# Fitting a nanobody to the UPF0122 protein BN491_01321

The surface this nanobody covers is mostly helical, with a short stretch of loop, and mixes hydrophobic side chains with polar and charged ones. It belongs to the UPF0122 protein BN491_01321 from Eubacteriales. Every structure and outcome here comes from computational prediction, and none has been measured in an assay.

Target sequence: MQNKLELSLLIDYYGAFLTDNQCEMLKLNCEEDFSLAEIAEQKGISRQGVRDALQRGEKILLEMEEKLGLAARDRRLKVLIAELSAEVRRCTFNEAARERINTLLSQLTEITEGKDGI

Starting nanobody: QVQLVESGGGLVRPGGSLRLSCAASGSISGIVAMGWYRQAPGKQRELVARIVMGGRTTYADSVKGRFTISRDNAKNAVYLQMNSLKPEDTAVYYCNAVKFSGELEDYWGQGTQVTVSS

Residues are numbered sequentially along each chain, not by an antibody scheme. Each design makes one replacement in the parent, the best nanobody so far, within the binding loops CDR1, CDR2 or CDR3.

## Phe100Leu

What happens when leucine replaces this CDR3 phenylalanine? The modelled interface deteriorates sharply. In the parent, the ring rests against the target's Phe17, Ile60 and Met64, while the variant cannot be placed reliably. Leucine may fill that space poorly, and hydrophobic character alone seems insufficient.

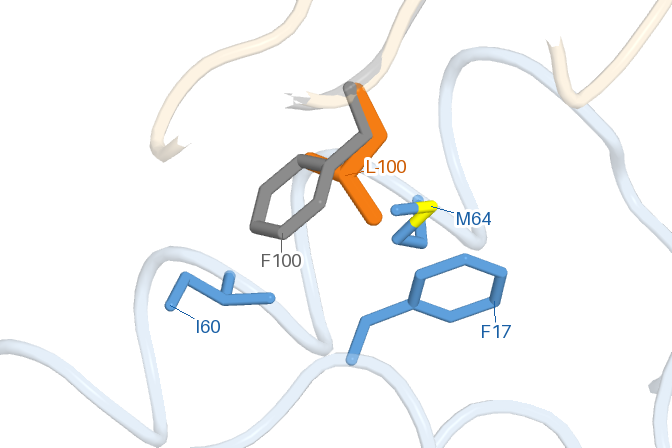
Phe100Leu laid onto the parent's pose, with the old side chain gray, the new one orange, and target Phe17, Ile60 and Met64 blue. The close-ups each come from a single predicted structure, whose polar contacts are dashed; the text counts only contacts that most of the models share.

## Gly54Leu

How does CDR2 respond to leucine in place of glycine? The replacement is computed to be strongly unfavorable. Gly54 only grazes the target's Ile118, and no dependable pose emerges with leucine. So light a contact explains little, though the loop may need glycine's small size or backbone freedom.

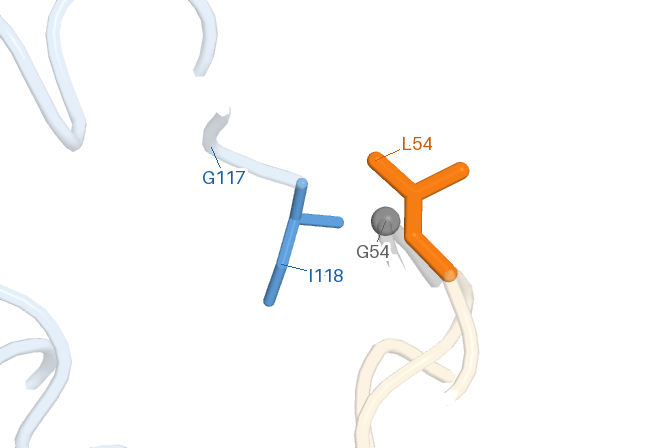
Gly54Leu beside target Gly117 and Ile118.

## Val52Ile

What does one extra carbon do at this CDR2 position? The modelled interface deteriorates. Val52 nestles against the target's Leu68, Leu70 and Ile118, whereas the isoleucine design has no clear placement. Both residues are branched and hydrophobic, which suggests that space is limited.

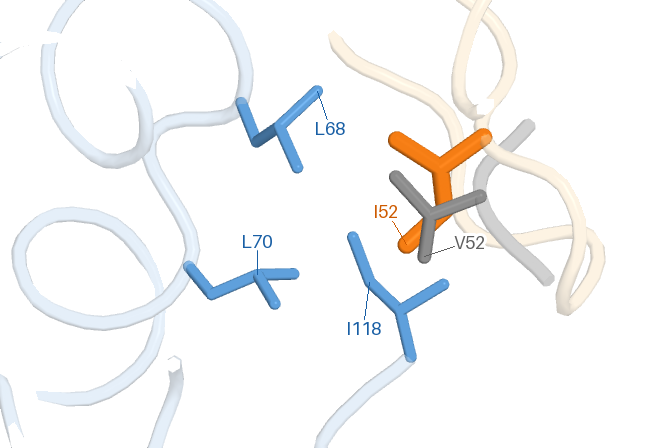
Val52Ile with target Leu68, Leu70 and Ile118.

## Val98Thr

Does trading a methyl group for a hydroxyl in CDR3 matter? The modelled interface comes out about level, and the parent stays. Val98 has no consistent partner, while threonine touches and hydrogen-bonds to the target's Lys67.

The pose also shifts. Binder Arg50 loses its hydrogen bond to the Lys67 backbone and lies against that like-charged residue. Binder Val52 and Arg56 leave target Leu70, and Arg56 gains a hydrogen bond to the backbone of target Leu68. These gains and losses plausibly cancel.

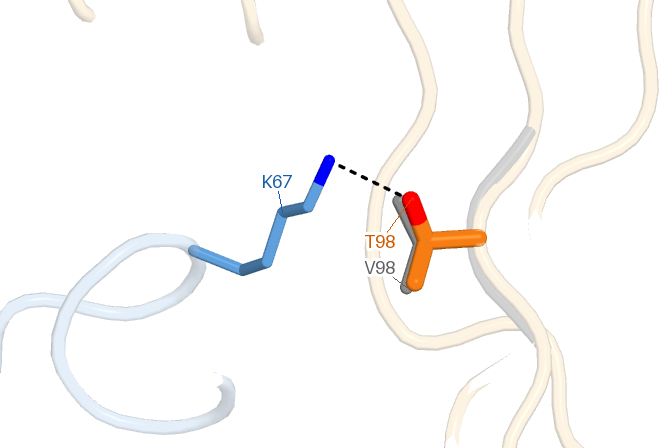
Val98Thr near target Lys67, with the parent laid onto the new pose.

## Val32Thr

And the same exchange in CDR1? Here it is computed to be highly unfavorable. Val32 lies against the target's Phe17 and Ile118, and with threonine the binding geometry becomes uncertain. Since the two side chains have nearly the same shape, the likely cost is a hydroxyl in hydrophobic surroundings.

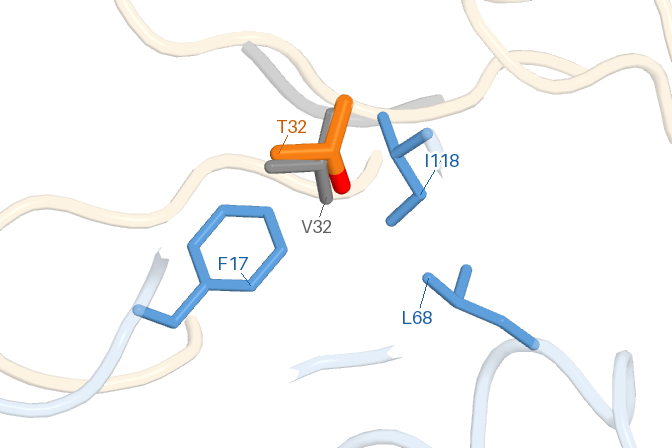
Val32Thr with target Phe17, Leu68 and Ile118.

## Met53Ile

What follows when a flexible CDR2 methionine becomes isoleucine? The modelled interface deteriorates. Met53 merely brushes the target's Ile118, and the variant finds no reliable pose. That faint contact does not account for the result.

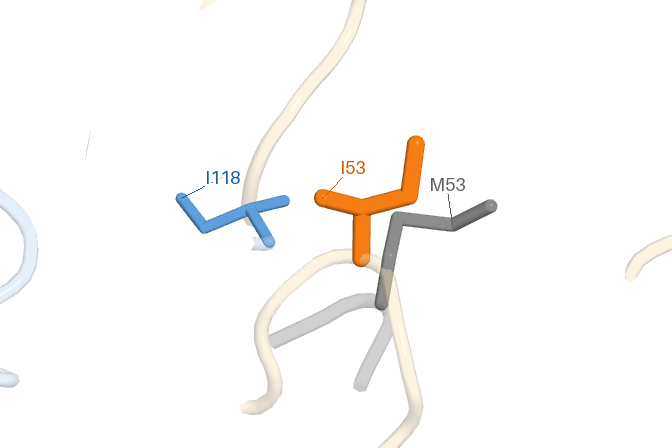
Met53Ile next to target Ile118.

## Asp106Leu

How does a hydrophobic residue fare in place of this CDR3 acid? The modelled interface deteriorates greatly. Asp106 forms a salt bridge with the target's Lys67, which leucine cannot do. The variant's placement is unresolved, but losing that charge pair is a likely cause.

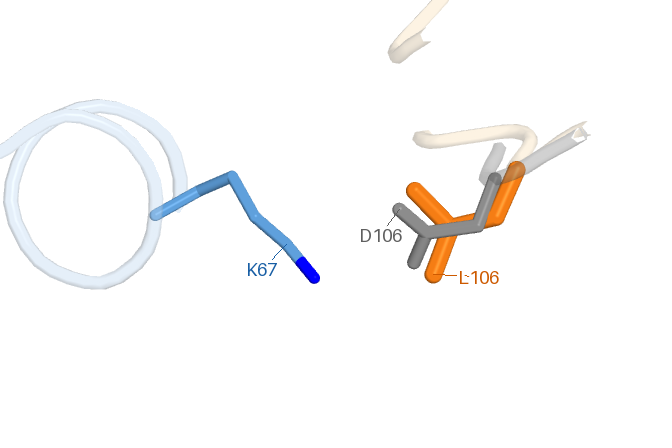
Asp106Leu laid onto the parent's pose beside target Lys67.

## Phe100Asn

What if the ring at position 100 gives way to a small polar amide? The modelled interface improves, and this design becomes the parent. Phenylalanine leans on the target's Phe17, Ile60 and Met64. Asparagine keeps the Met64 contact and hydrogen-bonds to target Gln22 and the backbone of Phe17. Elsewhere, binder Val52 gains contact with Phe17.

An amide can both donate and accept hydrogen bonds, and these appear to outweigh the lost packing. That would also fit the leucine result, where the ring goes and no polar group compensates.

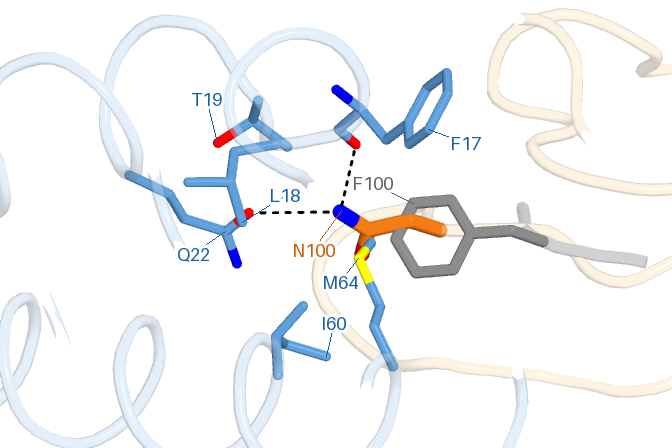
Phe100Asn among target Phe17, Leu18, Thr19, Gln22, Ile60 and Met64.

## Met53Ile with Asn100 in place

How does isoleucine at position 53 suit the new parent? It is computed to be strongly unfavorable. Met53 now sits against the target's Phe17, but so does isoleucine, so the contacts leave the difference unexplained.

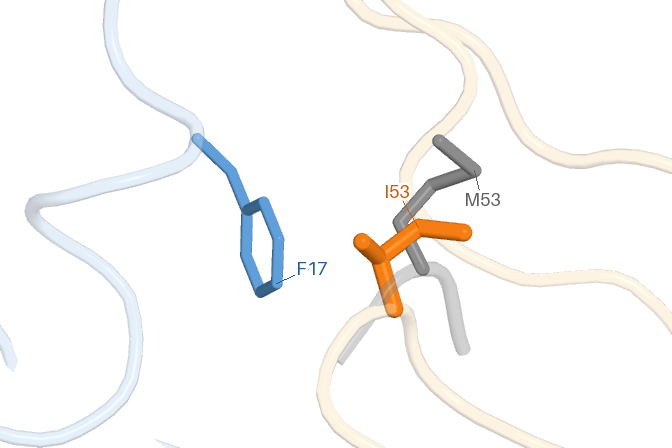
Met53Ile beside target Phe17.

## Val32Arg

What does a long, positively charged side chain do in CDR1? The modelled interface deteriorates severely. Val32 contacts the target's Phe17, while the arginine design has no trustworthy pose. Both bulk and charge probably sit badly against this hydrophobic spot.

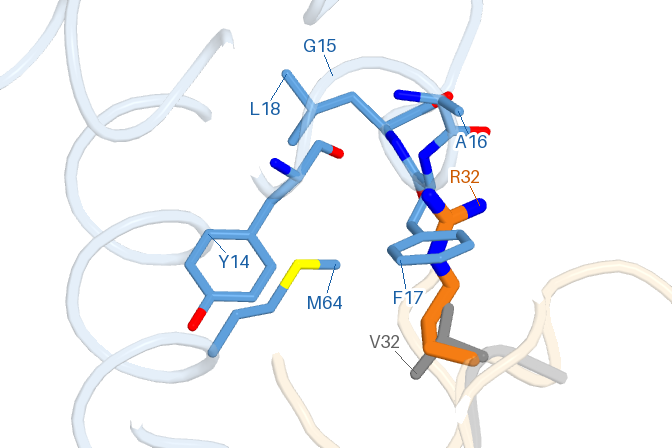
Val32Arg laid onto the parent's pose, with target residues including Phe17, Leu18 and Met64.

## Val52Tyr

How does an aromatic ring compare with valine at position 52? Tyrosine is computed to be very unfavorable. In this parent, Val52 meets the target's Phe17, Leu68 and Leu70, and no convincing arrangement appears with tyrosine. Together with the milder setback from isoleucine, this points to a site with little spare room.

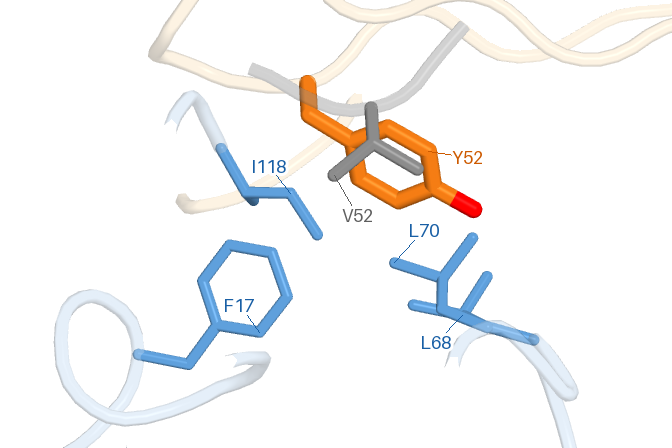
Val52Tyr with target Phe17, Leu68, Leu70 and Ile118.

## Thr57Ile

What comes of making this CDR2 threonine an isoleucine? The modelled interface is essentially unchanged, and the parent keeps threonine. Either residue hydrogen-bonds to the target's Arg73 through its own backbone, which may be why the side chain matters little.

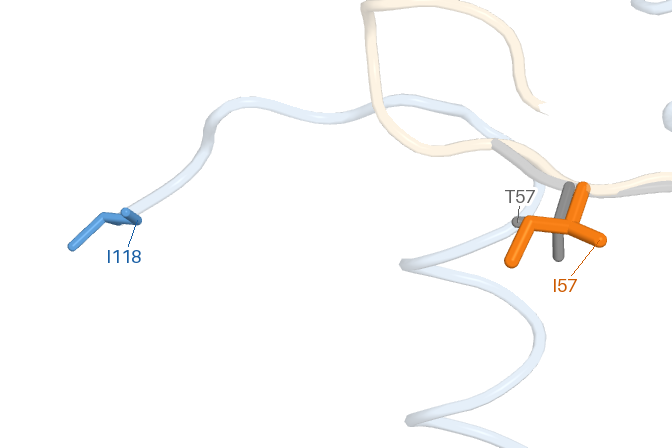
Thr57Ile shown with target Ile118.

## Val98Phe

What is the effect of a large ring at position 98? The replacement is computed to be favorable and is carried forward alongside Asn100. Val98 by now touches the target's Lys67, and phenylalanine reaches Leu68 as well.

The ring's broader hydrophobic contact, beyond the reach of valine or threonine, probably explains the gain. It comes despite binder Val52 losing target Leu70 and binder Arg50 approaching the like charge of Lys67.

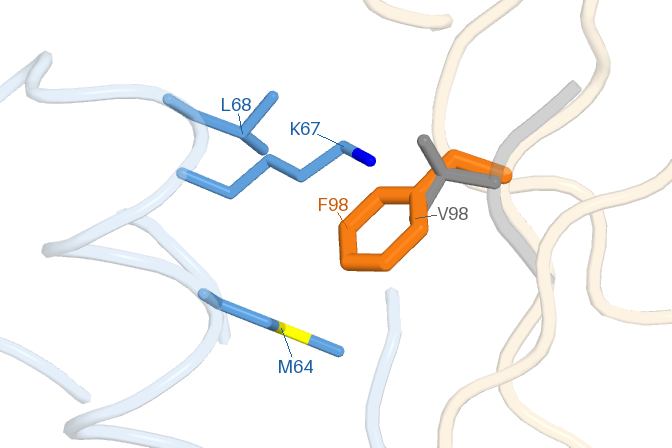
Val98Phe with target Met64, Lys67 and Leu68.

## Val32Trp

And a large ring at position 32? The modelled interface deteriorates steeply. Valine rests on the target's Phe17, whereas tryptophan leaves the nanobody without a well-defined placement. Tryptophan is largely hydrophobic, so size is the likelier problem. With the threonine and arginine results, this suggests a need for something both small and nonpolar.

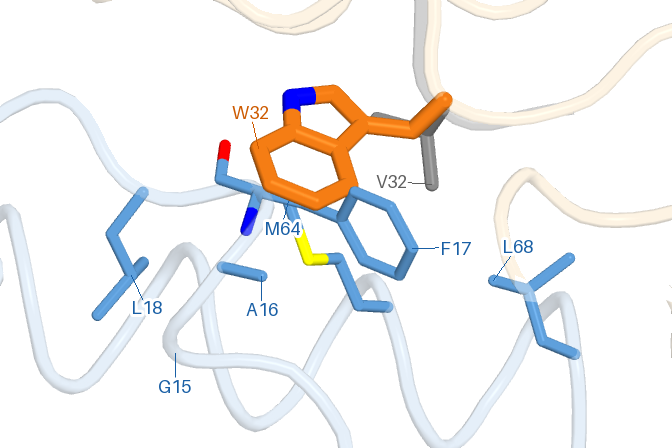
Val32Trp laid onto the parent's pose, with target residues including Phe17, Met64 and Leu68.

## Met53Ile with Phe98 and Asn100 in place

Does Phe98 alter the response to isoleucine at position 53? The replacement is again computed to be strongly unfavorable. Met53 lies on the target's Phe17, and this time the variant's pose is uncertain. Isoleucine branches close to the backbone and may disturb the loop in all three parents, though the contacts do not establish this.

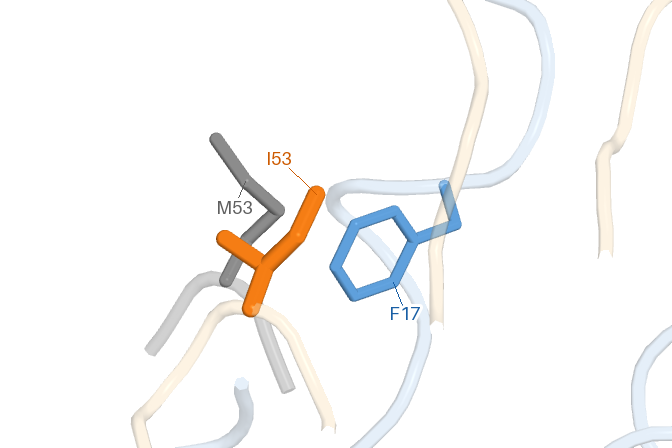
Met53Ile shown with target Phe17.

## Leu104Arg

What happens when arginine replaces this CDR3 leucine? The modelled interface deteriorates by a wide margin. Leu104 fits against the target's Ile60, Glu63 and Met64, and the variant cannot be positioned with confidence. Arginine could in principle pair with Glu63, but compact hydrophobic packing appears to matter more, and nearby target Lys67 may repel it.

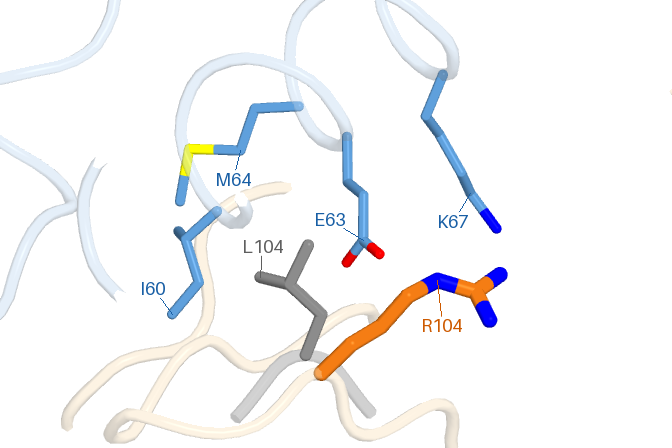
Leu104Arg laid onto the parent's pose, with target Ile60, Glu63, Met64 and Lys67.

## Val98Phe/Phe100Asn

The best design overall is Val98Phe/Phe100Asn. Its modelled interface improves greatly on that of the starting nanobody, although the prediction is only moderately confident.

Final nanobody: QVQLVESGGGLVRPGGSLRLSCAASGSISGIVAMGWYRQAPGKQRELVARIVMGGRTTYADSVKGRFTISRDNAKNAVYLQMNSLKPEDTAVYYCNAFKNSGELEDYWGQGTQVTVSS

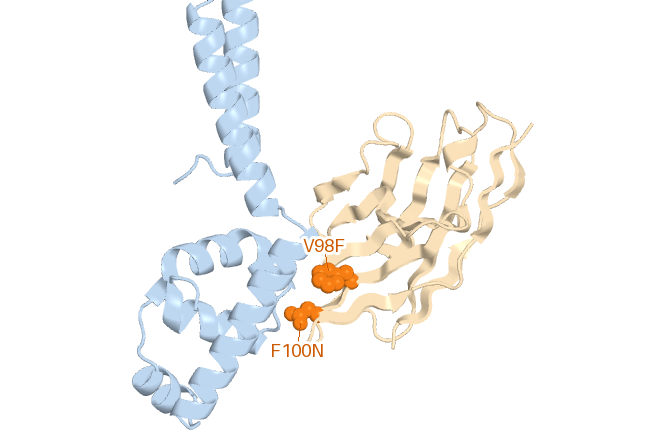
The whole final complex, with the target pale blue, the binder pale orange, and the Val98Phe/Phe100Asn side chains as orange spheres.

## What this target wants from a binder

The predictions favor closely fitted hydrophobic side chains over the target's Phe17, Ile60, Met64 and Leu68. On the binder, that means small valines at 32 and 52 and methionine at 53 around Phe17, leucine at 104 against Ile60 and Met64, and an aromatic ring at 98 reaching Lys67 and Leu68.

Around this patch, they favor polar groups with specific partners. Binder Asn100 hydrogen-bonds to target Gln22 and the Phe17 backbone, and binder Asp106 pairs with target Lys67. The final model also links binder Arg56 to target Asp74, binder Thr58 and the Thr57 backbone to target Arg73, and the binder's Gly102 backbone to target Gln22, though no design isolates the worth of those bonds.

The predictions argue against extra bulk at binder positions 32, 52 and 54, polarity at 32, isoleucine at 53, leucine at 100 or 106, and arginine at 104.